# Fitting a minibinder to a DUF952 protein

A surface made largely of loops and strands poses a mixed chemical problem. Nonpolar side chains lie among charges and backbone polar groups, and a binder has to compete with water for them. Here that surface belongs to a DUF952 domain-containing protein from Evansella, and the binder is a 63-residue miniprotein.

Target sequence: MIYHLLEKQEWEKAIQNDMYWPSSLDNEGFIHCSTWEQIIRIGDSLFPKEAQLILLKINSQELESLVVYEDLTESGEMFPHIYGHLNLDAVKSIVEVTRNEAGKLQLINQIDAV

Starting binder: SALRAELRGLFVEFQRALVENPSPRSRRLQEEVKQLADDWQANGFRDIREVIRQMREKIARVR

Co-folded model of the target and the binder:
Amino acid sequence: MIYHLLEKQEWEKAIQNDMYWPSSLDNEGFIHCSTWEQIIRIGDSLFPKEAQLILLKINSQELESLVVYEDLTESGEMFPHIYGHLNLDAVKSIVEVTRNEAGKLQLINQIDAV
Amino acid sequence: SALRAELRGLFVEFQRALVENPSPRSRRLQEEVKQLADDWQANGFRDIREVIRQMREKIARVR
Repeated sequence: MIYHLLEKQEWEKAIQNDMYWPSSLDNEGFIHCSTWEQIIRIGDSLFPKEAQLILLKINSQELESLVVYEDLTESGEMFPHIYGHLNLDAVKSIVEVTRNEAGKLQLINQIDAV
Repeated sequence: SALRAELRGLFVEFQRALVENPSPRSRRLQEEVKQLADDWQANGFRDIREVIRQMREKIARVR
């Protein structure tokens, strides 16, 4: 399973279009994803505090596009990148993410542990 | 690398071509591209220039 965090309005457009095609795909050539351990650690830093966010749980085996684990920023760790569009039938869980009083994302409390 | 970035751009271009040209041929080409990508990963991402060449050919066949 791999995870992707995006703004709620972008997910709403994806549902309407039956396809998720973010601008990062056009600009960078991939959709940036994370393992569960990575998203817990870095998820809070990816968006401004006021952003309304959706967390996607994705079955990478059901993707139509290639997943490549790579370290483009030379950070010392590999991240899963989707080289192409995200077919929506690969999305297994959709969670609207909430923030605590300090503005920190509550990822552990928002995702199905099973 | 510059070649990896070029290949990413070709995967995006291919997917855009599929959206613009829906057909049974395009669906067969989508299956071929998925197999090409899976094989490339299974061989340790070697021979990227051949993958690039095949991607350009498949994009042309969609259009």

All structures and changes in binding described here are computed by a model, not measured.

Initially, the binder's first helix lies against target residues including W21 and Y83, its second helix covers target L66, and the following loop reaches target V68. Each variant makes substitutions in the baseline, the best binder so far, and is compared with it.

## 1. Q15H

Problem: Binder Q15, in helix 1, rests against target W21 and hydrogen-bonds to target H85. Explain what Q15H does to predicted binding.

Solution: It greatly enhances predicted binding, and Q15H enters the baseline. H15 contacts target W21, Y83 and G84, and the binder shifts: its F11 gains target L66 and V68, while its R8 leaves target E28, G29 and F30 for L72. The flat imidazole ring probably suits this aromatic patch better than a flexible amide.

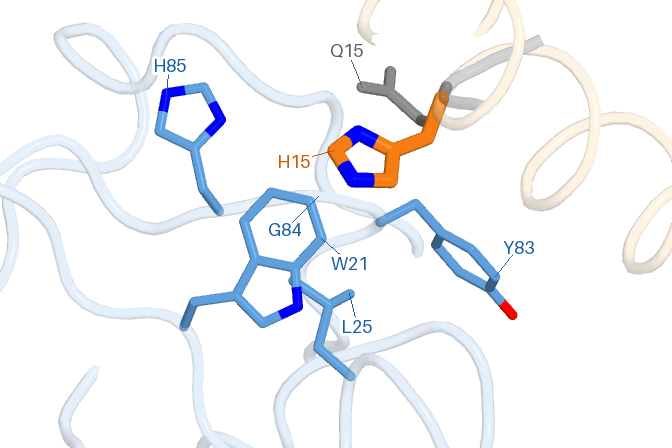
Q15H near target W21, Y83, G84 and H85, with the old binder laid onto the new pose, the old side chain gray, the new one orange and target residues blue. Dashes in these pictures mark polar contacts in a single prediction; only those that persist from model to model count as bonds in the text.

## 2. L29I

Problem: Binder L29, in helix 2, has no consistent contact with the target. Does L29I compromise predicted binding relative to the baseline?

Solution: Yes, the predicted loss is large, so leucine stays. I29 also lacks a steady partner, but binder V19 loses target W21 and binder K34 loses target S65. Branching next to the backbone may disturb how the helices sit together.

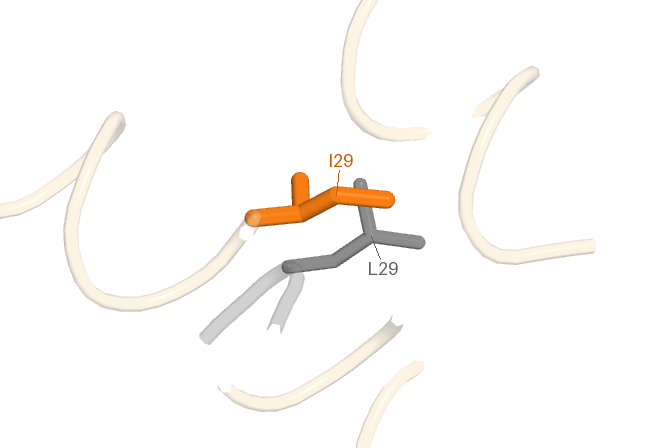
L29I, with no target residue near enough to draw.

## 3. Q30I

Problem: Binder Q30, in helix 2, hydrogen-bonds to the backbone of target E64. How does Q30I affect the computed favourability of binding?

Solution: It goes down sharply in the model, and glutamine is kept. I30 only grazes target E64. Binder H15 gains a hydrogen bond to target H85 but loses Y83, and binder K34 loses target E64 and S65. Isoleucine's side chain cannot donate a hydrogen bond, which probably loosens the hold on this loop.

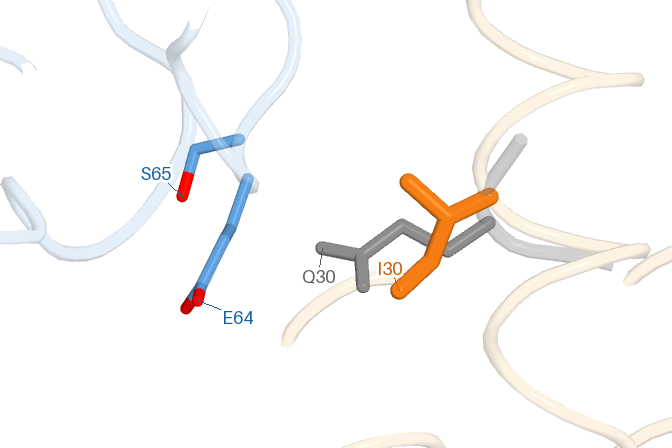
Q30I beside target E64 and S65.

## 4. H15Y

Problem: Binder H15 nestles against target W21, Y83 and G84. Would you expect H15Y to leave the target bound more firmly?

Solution: No, far less firmly by prediction, so histidine remains. The model cannot place this variant reliably, leaving no contacts to inspect. Tyrosine may be too large for a space that accommodates imidazole.

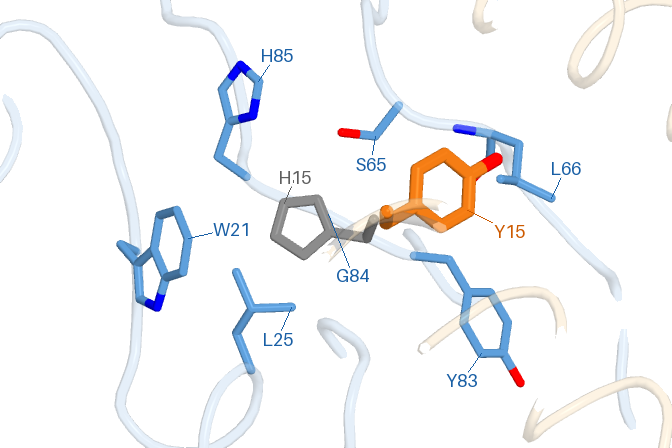
H15Y laid onto the baseline pose, near target W21, Y83, G84 and H85.

## 5. D47G

Problem: Binder D47 lies in the loop after helix 2, without a lasting target contact. Explain what D47G does to modelled binding.

Solution: It severely impairs modelled binding, and the baseline stands. G47 has no steady partner either. Binder V33 gains target L66, while binder K34 loses target E64 and S65. A more flexible loop might alter the seating of helix 2, though the contacts establish no cause.

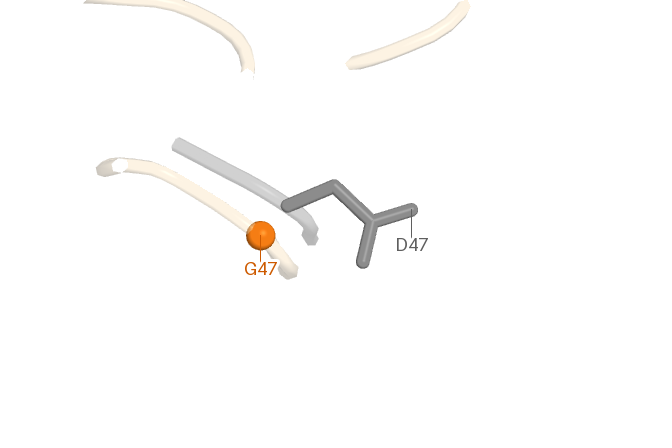
D47G, with no target residue within drawing range.

## 6. H15Q and Q30E

Problem: Binder H15 touches target W21, Y83 and G84, and binder Q30 bonds to the backbone of target E64. Do H15Q and Q30E together compromise predicted binding?

Solution: Yes, predicted binding suffers greatly, and neither is kept. No dependable arrangement emerges. H15Q undoes the gain of variant 1, while Q30E replaces a hydrogen-bond donor with a negative charge near an acidic residue. Both could contribute.

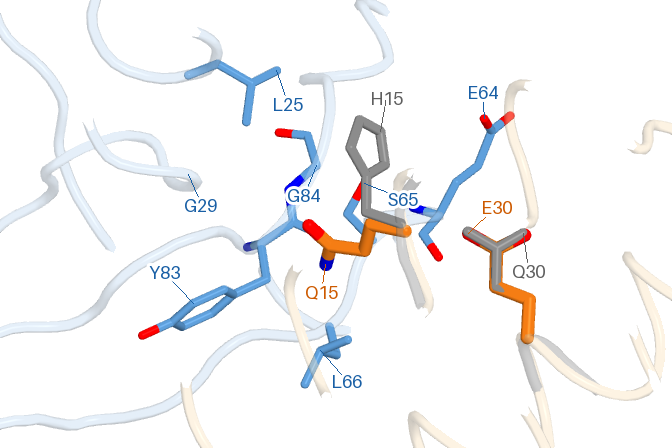
H15Q and Q30E laid onto the baseline pose, with target E64, S65, Y83 and G84.

## 7. K34I

Problem: Binder K34, in helix 2, hydrogen-bonds to the backbone of target L63 and lies along target E64, S65 and L66. How does K34I affect the computed favourability of binding?

Solution: Computed favourability goes down, so lysine stays. I34 retains target S65 and L66 but loses E64 and the hydrogen bond. It seems to replace some of lysine's nonpolar packing, with nothing to stand in for the charged tip.

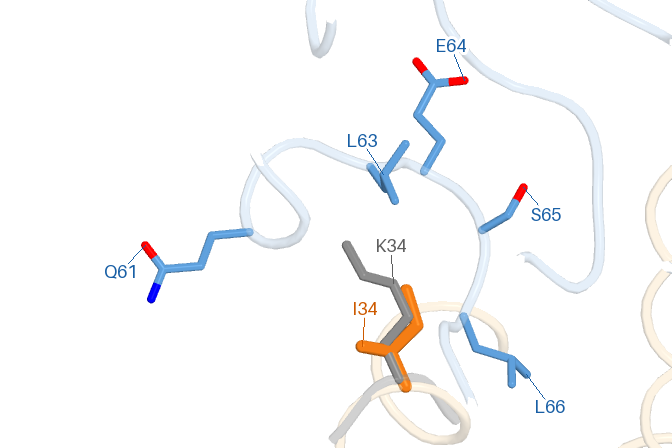
K34I beside target L63, E64, S65 and L66.

## 8. Q41I

Problem: Binder Q41, in helix 2, touches target V68 and hydrogen-bonds to the backbone of target V67 and Y69. Is the target predicted to be held more firmly with Q41I?

Solution: No, the predicted hold is much weaker, and glutamine remains. The variant's placement is uncertain. An amide can both donate and accept hydrogen bonds along a strand's edge, and losing that pairing is the likely cost.

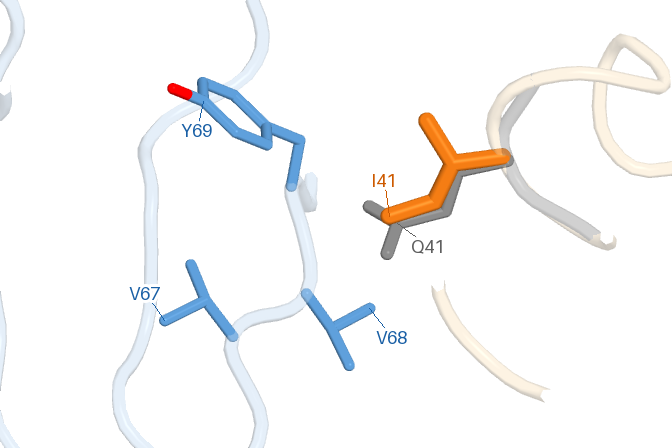
Q41I laid onto the baseline pose, beside target V67, V68 and Y69.

## 9. V19R

Problem: Binder V19, in helix 1, leans on target W21. Explain what V19R does to predicted binding.

Solution: It strongly impairs predicted binding, so valine is kept. The model settles on no trustworthy complex. Arginine can stack on tryptophan, but its length and charge may fit poorly where a compact nonpolar group sits.

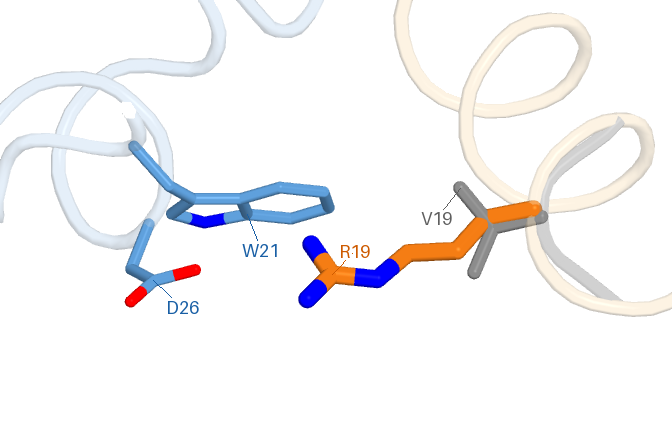
V19R laid onto the baseline pose, near target W21 and D26.

## 10. V33K and Q41E

Problem: In helix 2, binder V33 just brushes target L66, while binder Q41 bonds to the backbone on either side of target V68. Do V33K and Q41E compromise modelled binding?

Solution: Yes, the modelled penalty is large, and both are dropped. No reliable contacts can be read. Lysine may bring charge too near a nonpolar patch, and glutamate lacks glutamine's donor group, but their effects cannot be separated.

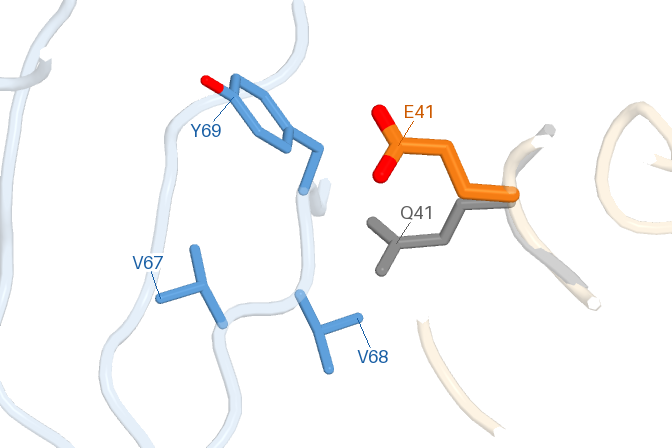
Q41E laid onto the baseline pose, beside target V67, Y69 and V68.

## 11. K34M

Problem: Binder K34 runs along target E64, S65 and L66 and bonds to the backbone of target L63. How does K34M affect the predicted favourability of binding?

Solution: Predicted favourability falls steeply, and lysine again stays. The binding geometry is unresolved. Methionine, like isoleucine, lacks the ammonium group, suggesting that this tip matters. The contacts do not explain why methionine fares worse.

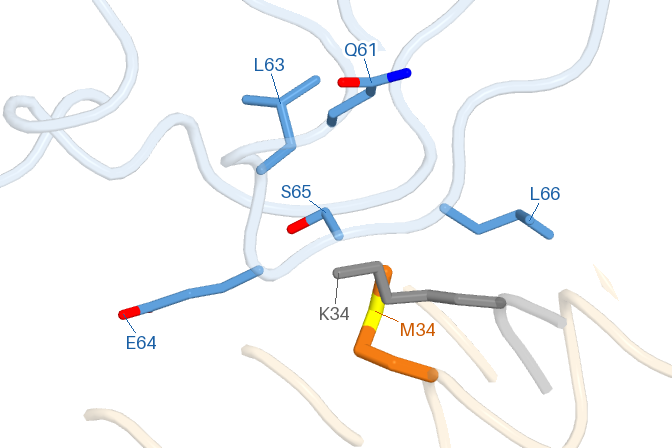
K34M near target Q61, L63, E64, S65 and L66.

## 12. F45L

Problem: Binder F45, in the loop after helix 2, rests on target M78. Would you expect F45L to hold the target more firmly?

Solution: No, far less firmly in the model, so the baseline is unchanged. The variant cannot be positioned with confidence. Aromatic rings pair well with methionine, and leucine may lack the reach and flat face needed here.

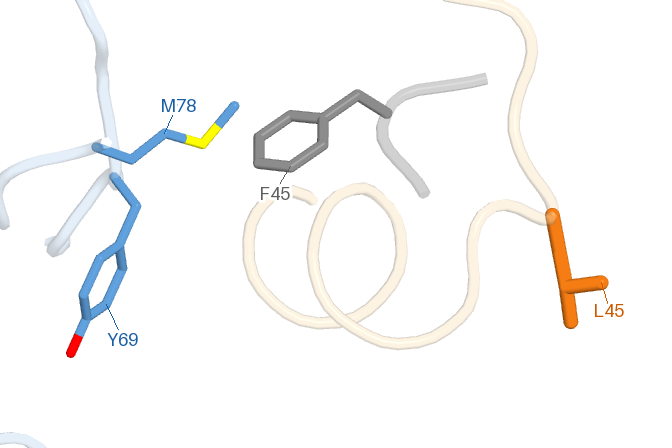
F45L laid onto the baseline pose, near target Y69 and M78.

## 13. F45Y

Problem: Binder F45 meets target M78 with its side chain. Explain what F45Y does to predicted binding.

Solution: It enhances predicted binding, and F45Y joins Q15H in the baseline. Y45 keeps target M78 and adds a hydrogen bond to the backbone of target Y69. The ring probably preserves the packing while the hydroxyl anchors it to the strand.

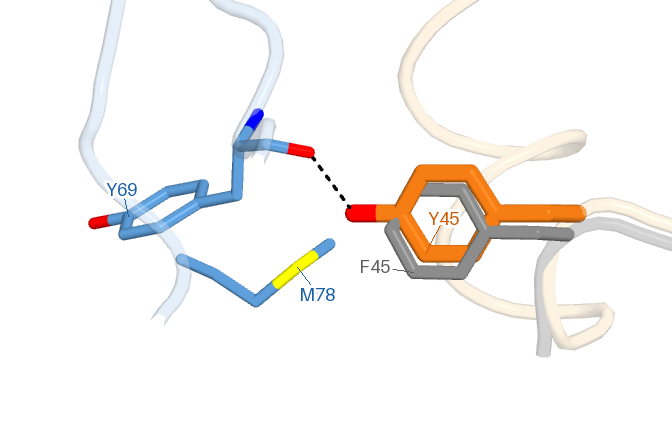
F45Y beside target Y69 and M78.

## 14. V19A and A37L

Problem: Binder V19 touches target W21, and binder A37, in helix 2, sits against target L66. Do V19A and A37L compromise computed binding?

Solution: Yes, computed binding is much poorer, and neither is retained. The model offers no convincing placement. Alanine may cover the tryptophan too sparsely, or the new leucine may crowd target L66. Neither substitution is tested alone.

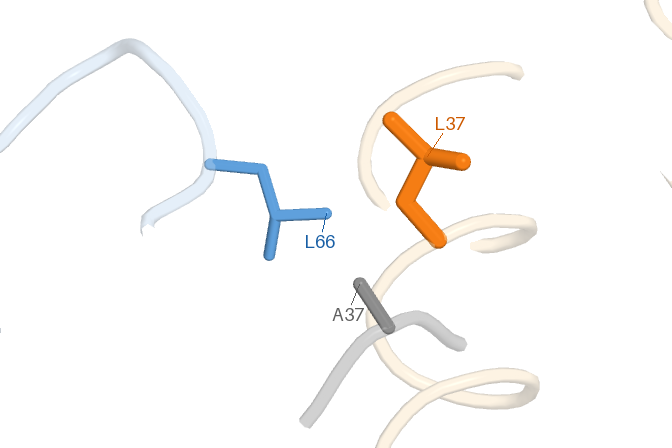
A37L beside target L66.

## 15. L29I

Problem: Binder L29 still has no regular target partner in the baseline containing Y45. How does L29I now affect the predicted favourability of binding?

Solution: The prediction again drops sharply, so leucine stays. I29 makes no steady contact. Binder Q41 gains packing against target Y69 but loses target V68 and its bond to the V67 backbone, while binder Q30 loses packing against target E64. Both L29I variants point to an indirect effect, perhaps through the binder's own fold.

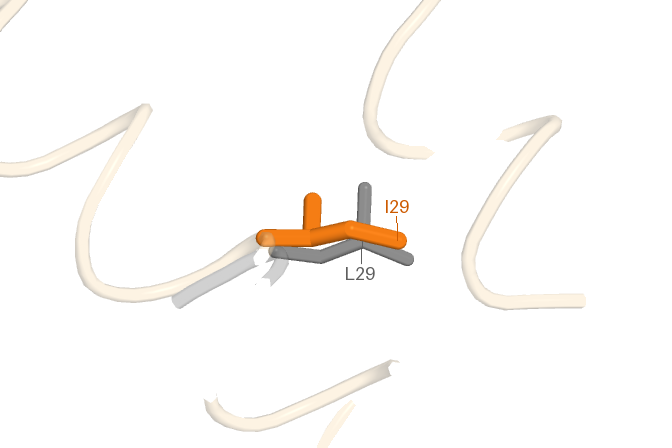
L29I, with no target residue close enough to appear.

## 16. V33G and D47G

Problem: Binder V33 only skims target L66, and binder D47 has no persistent target contact. Are V33G and D47G together expected to leave the target bound more firmly?

Solution: Yes, more firmly by prediction, and both enter the baseline. The glycines add no contacts themselves, but binder F14 now reaches target L66. Removing valine's side chain may make room for that ring. D47G alone fares badly on an earlier baseline, but V33G is never isolated, so the credit belongs to the pair.

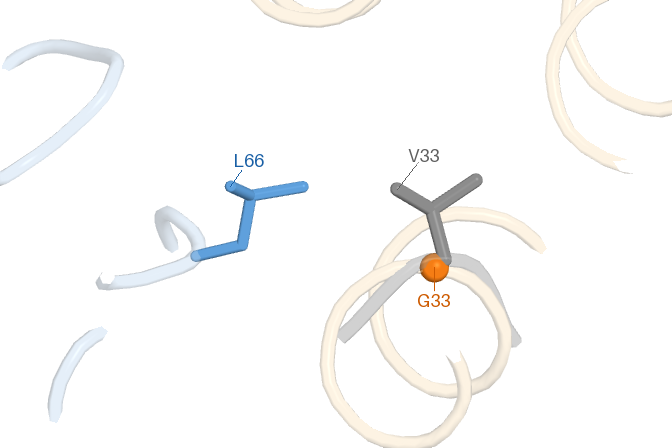
V33G beside target L66.

## 17. A37V

Problem: The methyl group of binder A37 lies against target L66. Explain what A37V does to modelled binding.

Solution: It leaves modelled binding about unchanged, and alanine is kept. V37 still touches target L66, while binder K34 gains a hydrogen bond to the backbone of target Q61 and loses target S65. A little extra bulk appears to be tolerated without benefit.

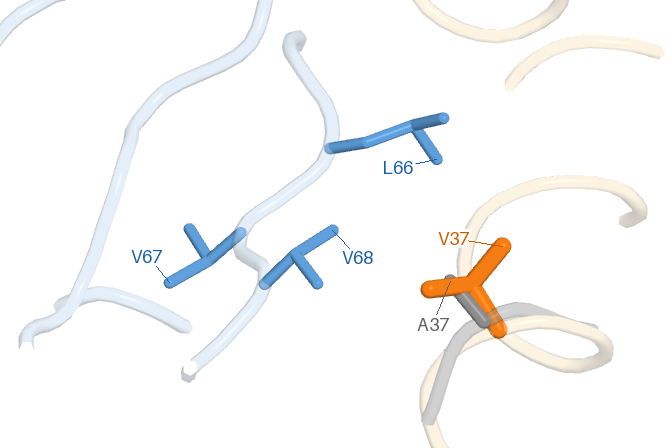
A37V near target L66, V67 and V68.

## 18. K34N and A37K

Problem: Binder K34 bonds to the backbone of target L63 and touches target S65 and L66, and binder A37 also meets target L66. Do K34N and A37K compromise predicted binding?

Solution: Yes, the predicted loss is severe, and the baseline stands. The complex has no well-defined geometry. Asparagine may be too short to reach the backbone, and lysine may be too bulky and polar at binder position 37. Either or both could be responsible.

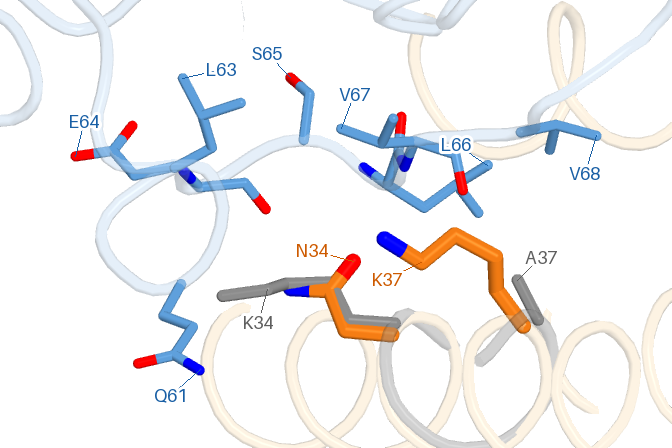
K34N and A37K laid onto the baseline pose, near target L63, S65, L66 and V68.

## The resulting design

The best design is variant 16, carrying Q15H, V33G, F45Y and D47G. Its interface is modelled with confidence, and its predicted binding is far better than that of the starting binder.

Final binder: SALRAELRGLFVEFHRALVENPSPRSRRLQEEGKQLADDWQANGYRGIREVIRQMREKIARVR

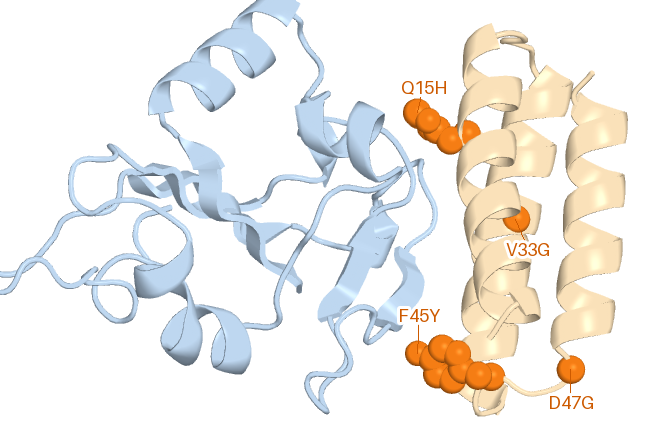
The whole final complex, with the target pale blue, the binder pale orange and side chains that differ from the start as orange spheres.

## What this target wants from a binder

Along helix 1, the predictions favour a compact ring at binder position 15. Histidine outperforms glutamine and tyrosine, fitting against target W21, Y83 and G84 and, in the final model, hydrogen-bonding to target H85. Nonpolar binder V19 also covers target W21, while binder F11 and F14 gather around target L66.

Along helix 2 and the following loop, they favour side chains that hydrogen-bond to the target's backbone: binder Q30 to target E64, binder K34 to target L63, binder Q41 to target V67 and Y69, and binder Y45 to target Y69, with its ring on target M78. Small residues suit the space by target L66, with alanine or valine at binder position 37 and glycine at 33, the latter supported only alongside glycine at 47.

The predictions argue against nonpolar replacements at binder positions 30, 34 and 41, arginine at 19 and loss of the ring at 45. They also disfavour isoleucine at 29, a conservative substitution that is costly even without steady contact with the target.